Mutating a minibinder against a DM13 domain-containing protein

The target was a DM13 domain-containing protein from Cytophagales.

Target sequence, possibly a single domain of the protein: MRYREMYLLCLLSLASCIGTDFIDDPKDAAILTEVTSISLKVGETVQIEATYYYNMWVAKEDAELIWQSNDRSVASVDQSGKVTAVGKGQTKIQISYANEETVTVDVTVVENTDDVARVQITAPGSSLMINETIQLTARAFTMDDVEVTDKPVIWTSSNETLATVNSSGLVTAHANGIVSITAEIEDVKSPPFQLMIGTQARSGVFEGSGSYKAVGTVTLFIDDNDQLILTFSADFETSFALGTFVYLANSTSGTVVRSQGLEIAEVTTNGAKTYNVSLVNSSVGLNDYNYVILLCKPASITFGSAALN

Starting sequence of the 70-residue minibinder: QELTEEEEQAELEKGFSEFFAESERVLRRSSGAAASAALDRIYERNSRGATPRLRKQLRLLHRQKKRRAQ

Structure prediction before any mutation:
């Protein structure tokens, strides 16, 4: 770049600084949605809102998002994000920009509004030792979030060599490893619930700060490849605003988290998450931080926290 | 009167939280032009007397909430 062109580029950068009100909080590109799952009755339509943001905390309102349905016999989507419920079942809508940024929305289509549309697994924890047991609970809800009770539950383990689950949801651990449990009620499957067996781990439960939402459990553990892994449960939810970021920290104060915490990743959707902390900082150990924080980074506001035990 | 860094952050957190809560209530009960107009009224009210940092955050949040209303 020649000297004159460098000055012009610098001047253009300075001129665009008028629009960079958050110059001390740069943001990587992301796609944000307000939902990670939706439920529809056959024949209904819903508009999914998704926004592409680039590194100046400014929405690119003319961004051409690519919308794809994994099973158009269950639900279709047009290029504006309008979803049409086609047939009873479950599928995913994928949203991408420039083949790099991708987010998904889970879709459940029901025939009647009193049908089961969502199944959740809850548990007192997500890790156990060989020969220990853990009791899981499955809860079913309609598309209007009305709980459906007294329905049979079908429990499935992804690997019965590692762990088995009985008809009451009691899991027994048999061997070291990572296993997933699913619950199915009225042909609707829960998200997989991940269990870690024989792994040294710390865990916690999110609590929201003030009026902000923070729901779910977290687990921090060392995997078979000596990597420090952080996971969020499938029922994970957070508030979204100008950018929600995951931090490891030793304080819940937003400004202290922002200045002294370890930034892991931006969160743009609810639902299960997996992060490799060692790829962010290879020197971090299992006991170096005592909190997982959901931070609104531009404002240095803690939305929620989970104490690691 | 000059605010400390801590006092300015506290004002930011309070104002951000109030706008966030009000705007979420609007979006739960309305959409389209009605929601957009309500969001404009909330933004104008909460921006009066706001510090420069808070007003900046509210402007960005207001834009995002209006996009959701449509």

All structures and effects on binding described here were computed rather than measured, so however reasonable they seem, they remain predictions.

The first variant, S17E in helix 1 of the binder, was predicted to strengthen binding. The serine had only grazed target loop residues S211 and Y212. In a shifted pose, the glutamate lay against target G210, S211 and Y212 and hydrogen-bonded to both the backbone and the side chain of S211, while binder L12 gained contact with target I301. The longer side chain probably brought a good hydrogen-bond acceptor within reach of the loop's donors. This variant became the parent sequence, the design on which further mutations were made and against which they were compared.

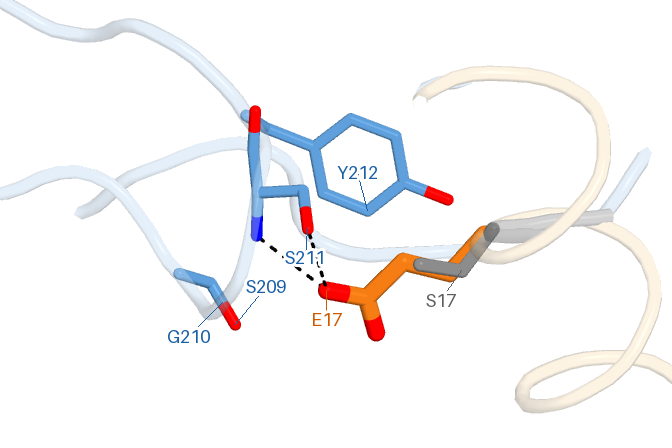
S17E beside target S209, G210, S211 and Y212, with the old side chain in gray, the new one in orange and target residues in blue. In every panel, a dashed line is a polar contact in that particular model; a bond that most other predictions lack is treated as absent in the text.

L12M/K65G, in helices 1 and 3 respectively, ranked worse than the parent sequence. Binder L12 had rested on target I301, and the methionine reached A299 as well. However, the binder moved, its Q9 lost hydrogen bonds to the backbone of target A299 and S300, and its L61 left target A241. Position 65 had no stable contact before or after, although glycine tends to destabilize helices. Either mutation could have been responsible, and neither was kept.

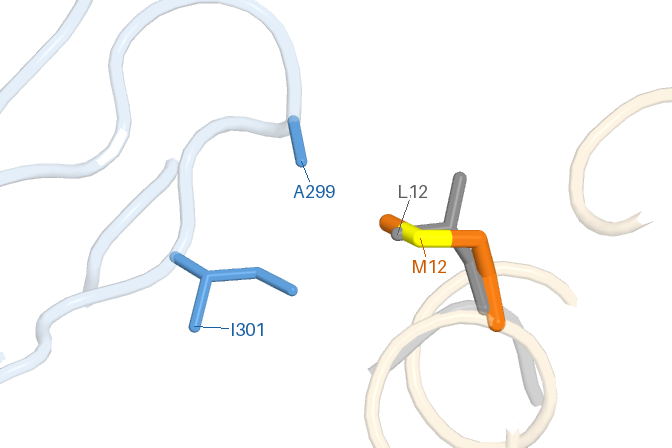
L12M with target residues A299 and I301.

With E17N/Q64N, computed binding went down sharply. Binder N17 touched and hydrogen-bonded to target Y212, but gave up the glutamate's contacts with G210 and S211. In helix 3, Q64 had leaned on target A241 and bonded to its backbone, whereas N64 merely brushed target A241 and W57. The pose also changed. Both replacements shortened a polar side chain, so lost reach was a plausible cause, though the cost could not be divided between them. The parent sequence was retained.

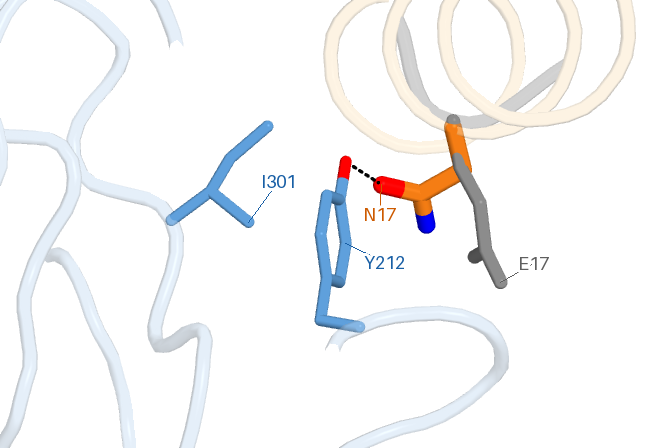
E17N with target Y212 and I301, the old binder overlaid on the new pose.

E13L, in helix 1, was computed to be strongly unfavorable. Leucine met target I301 just as glutamate had, so the local contact did not explain the result. The losses appeared elsewhere as the binder repositioned: its Q9 and Q64 no longer bonded to the backbone of target A299 and A241, respectively, and its L12 came away from I301. A greasier side chain beside an isoleucine might seem a natural match, but here it may have disturbed the seating of the helix. The mutation was discarded.

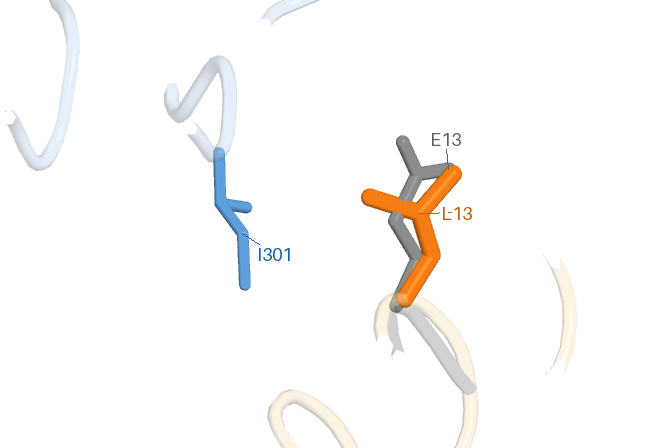
E13L next to target I301, with the old binder superimposed on the new pose.

The helix 3 mutation L61F ranked far worse and was also dropped. Like the leucine, the phenylalanine contacted target loop residues A241 and L242, and binder Q57 gained contact with L242. In helix 1, however, binder F16 lost target A299 and F303, and binder F20 lost target A241. The larger ring apparently fitted at the expense of its aromatic neighbors, which showed why contacts away from a mutation deserve a look.

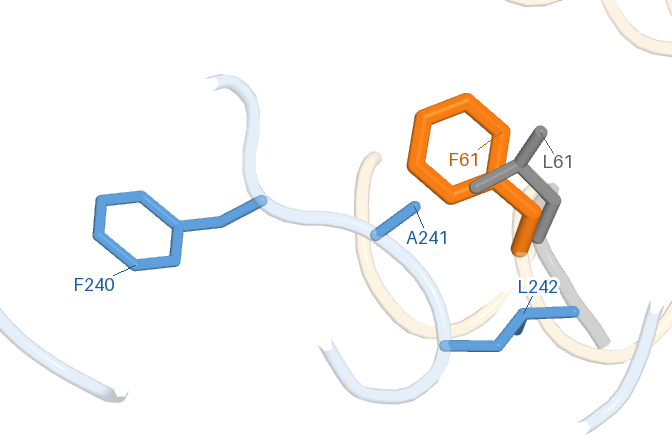
L61F with target F240, A241 and L242.

F16I was predicted to diminish binding greatly. From helix 1, the phenylalanine had spanned a largely hydrophobic target patch made of Y212, A241, L242, A299, I301 and F303. Isoleucine reached only I301. The binder settled differently, with its L12 leaving I301 and its Q57 exchanging target A299 and a hydrogen bond to the P298 backbone for contact with L242. Hydrophobicity alone seemed insufficient, presumably because a short, branched side chain could not cover the area of a flat ring. F16 stayed.

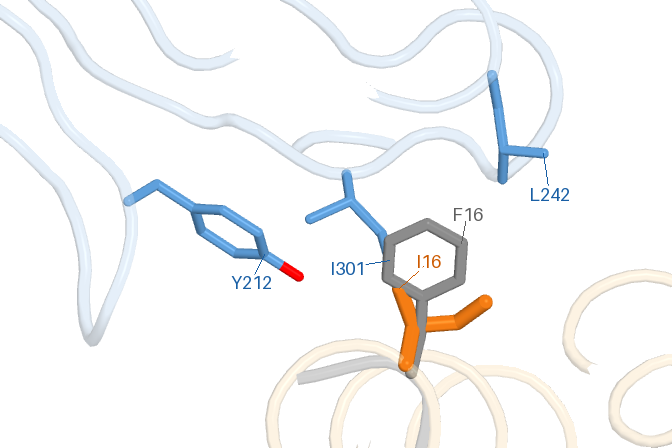
F16I with target Y212, L242 and I301, the old binder overlaid on the new pose.

Computed binding went down with Q9E, near the start of helix 1. The glutamate still touched target T255, but the hydrogen bonds to the backbone of target A299 and S300 disappeared, as did the bond from binder Q64 to target A241. Glutamine and glutamate are nearly the same size, yet an amide can donate hydrogen bonds to backbone carbonyls and a carboxylate cannot. That difference probably mattered here, and the parent sequence kept Q9.

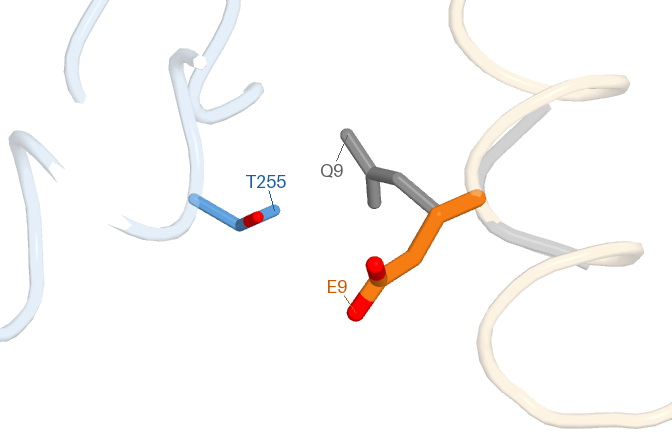
Q9E beside target T255, with the old binder superimposed on the new pose.

F16Y was computed to be unfavorable, though less so than isoleucine at the same position. The tyrosine retained target A241, A299, I301 and F303 and added C296, but lost Y212 and L242. Binder L12 also parted from target I301. Keeping a ring seemed to preserve much of the fit, while the added hydroxyl may have been too bulky or too polar for this patch. The mutation was not carried forward.

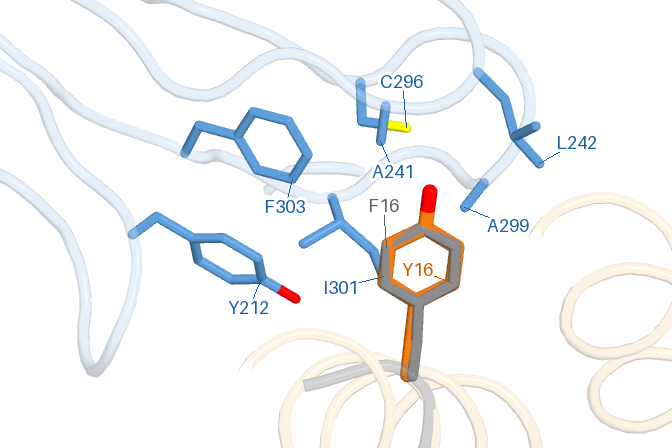
F16Y among target Y212, A241, L242, C296, A299, I301 and F303.

E18R/R68H was predicted to boost binding. Neither position 18 in helix 1 nor position 68 in helix 3 held a persistent target contact in the parent sequence or the variant, so the contacts did not explain the gain. Altered charge distribution or helix stability was possible, but neither mutation could be credited alone. Both joined S17E in the new parent sequence.

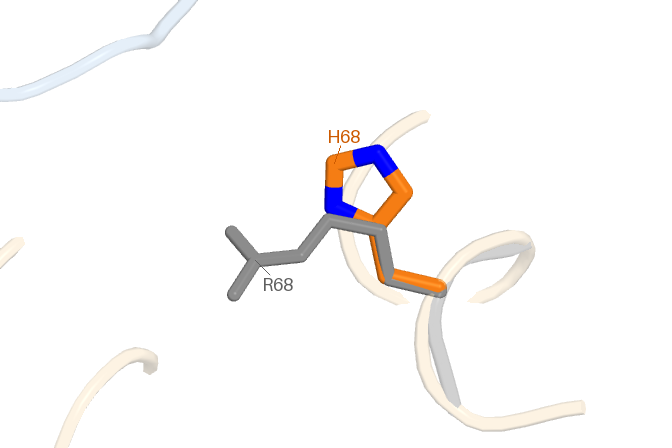
R68H, with the old binder overlaid on the new pose and no target residue near enough to draw.

L12M/L61N ranked far worse than this updated parent sequence. Binder M12 again reached both A299 and I301 of the target, while N61 kept target L242 and lost A241. The binder moved, separating its F16 from target F303 and breaking a hydrogen bond between its E17 backbone and target Y212. A polar asparagine may have suited the nonpolar A241 and L242 poorly, but L12M had never been tested alone, so the blame remained uncertain. Both mutations were set aside.

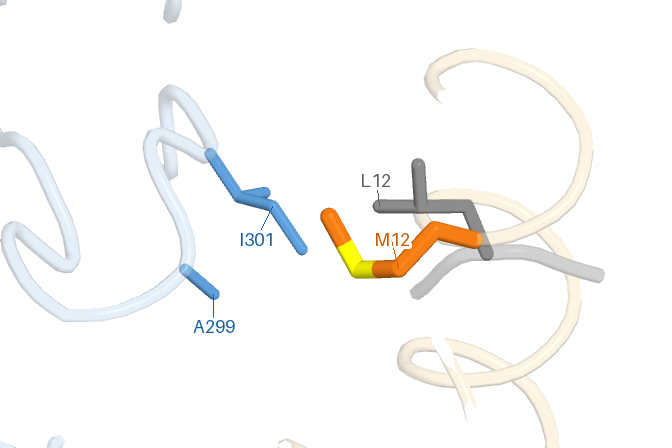
L12M alongside target A299 and I301.

Q57T, in helix 3, left computed binding about unchanged. The glutamine had hydrogen-bonded to the backbone of target P298 and rested against A299, whereas threonine only skimmed L242 and A299. Meanwhile, binder F16 gained target Y212 and C296, and binder L12 lost target I301. Either the glutamine's hydrogen bond was worth little, or the new F16 contacts made up for it. The parent sequence stayed as it was.

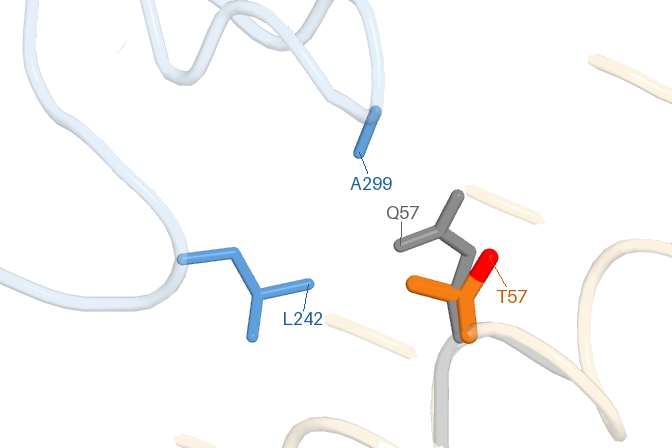
Q57T with target L242 and A299, the old binder superimposed on the new pose.

R28K/R29H made no appreciable difference to predicted binding. These helix 1 positions formed no lasting target contact with either the old or the new side chains, consistent with their lying outside the working interface. The pair was not adopted.

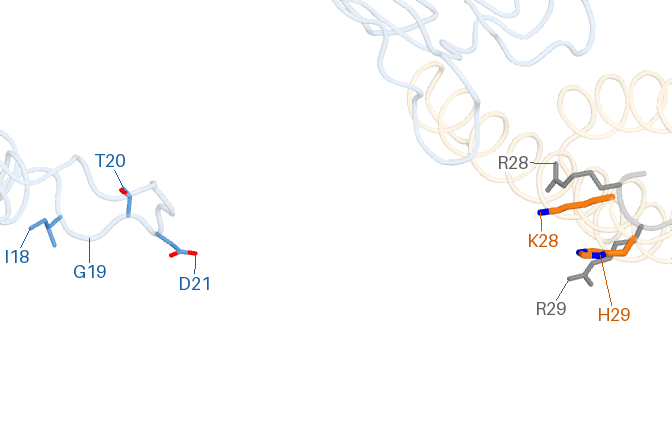
R28K/R29H with target I18, G19, T20 and D21.

R28M/L60F was predicted to weaken binding. Binder position 28 still had no stable contact, and in helix 3, F60 lay against target L242 just as L60 had. The contacts therefore offered no clear explanation. The ring may have fitted less comfortably, or removing the arginine's charge may have mattered, and this variant could not distinguish the two. Neither mutation was retained.

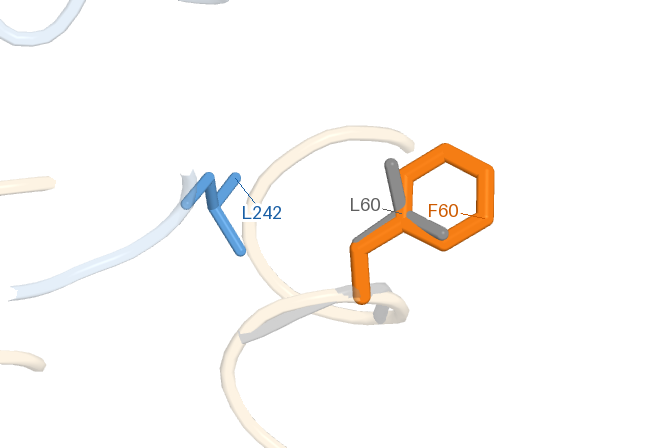
L60F beside target L242.

With Q57F, computed binding went up. The phenylalanine gave up the hydrogen bond to the target backbone and instead lay across target L242, P298 and A299. Binder F16 gained target Y212 and C296 while losing L242, and binder L12 and L61 lost target I301 and A241, respectively. Threonine at position 57 had produced the same F16 gains without ranking better, so the benefit more likely came from the ring covering this nonpolar surface. Q57F entered the parent sequence.

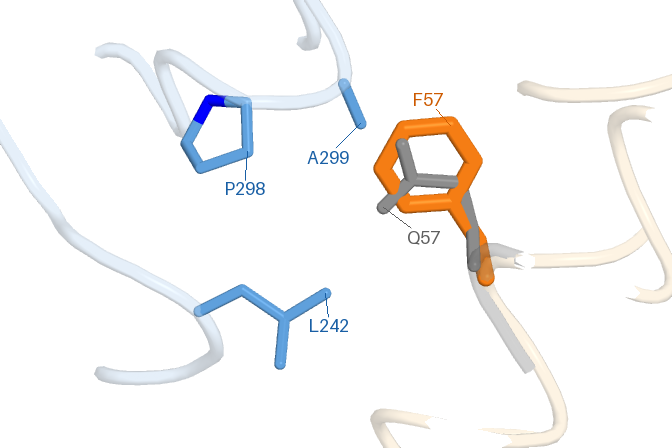
Q57F with target L242, P298 and A299.

Q9N ranked worse and was rejected. Asparagine made only glancing contact with target T255 and lost the hydrogen bonds to the backbone of target A299 and S300, although binder F16 regained target L242. The amide was still present, but on a side chain one carbon shorter. Together with Q9E, this suggested that the position needed both glutamine's length and its ability to donate hydrogen bonds.

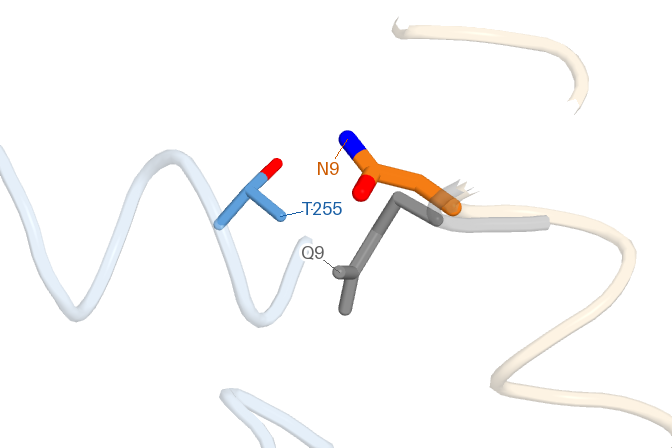
Q9N beside target T255, with the old binder overlaid on the new pose.

The best design overall carried S17E/E18R/Q57F/R68H. It ranked far better than the starting sequence, and its interface was predicted with confidence.

Final sequence: QELTEEEEQAELEKGFERFFAESERVLRRSSGAAASAALDRIYERNSRGATPRLRKFLRLLHRQKKRHAQ

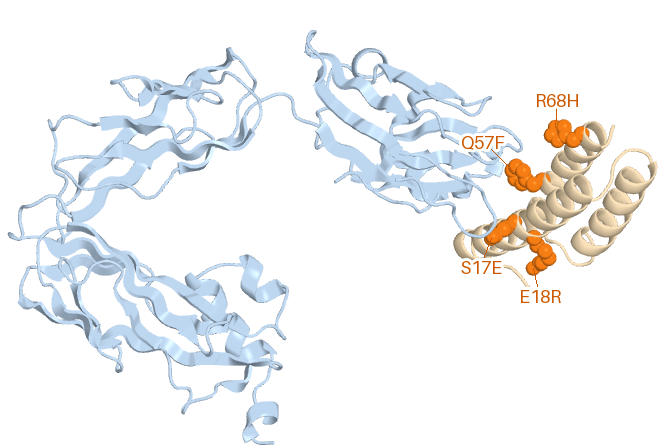
The whole final complex, with the target in pale blue, the binder in pale orange and the side chains that differ from the start as orange spheres.

For this target, the predictions favored a closely fitted hydrophobic center. Binder F16 covered target Y212, A241, C296, A299, I301 and F303, and phenylalanine was preferred there to tyrosine and especially to isoleucine. Binder F20, which was never varied, extended the aromatic surface over target Y212, S239 and A241. From helix 3, phenylalanine was favored at position 57, against target L242, P298 and A299, while the leucines at 60 and 61 also met L242.

Around that center, the predictions favored long polar side chains able to reach the target backbone: glutamine at binder position 9 for target A299 and S300, and glutamate at 17 for target S211. Binder Q64 made a similar bond to target A241, though its importance was not tested separately. At binder position 13, glutamate was much preferred to leucine despite the neighboring target I301. Binder R18 and H68 were favorable as a pair, for reasons the contacts did not reveal.

The predictions argued against shortening binder Q9 or making it acidic, replacing the F16 ring or adding a hydroxyl to it, placing leucine at 13, and enlarging L61 to phenylalanine. Asparagine at binder positions 17, 61 or 64, methionine at 12 or 28, phenylalanine at 60 and glycine at 65 appeared only in unfavorable pairs, so the evidence against each of them was less direct.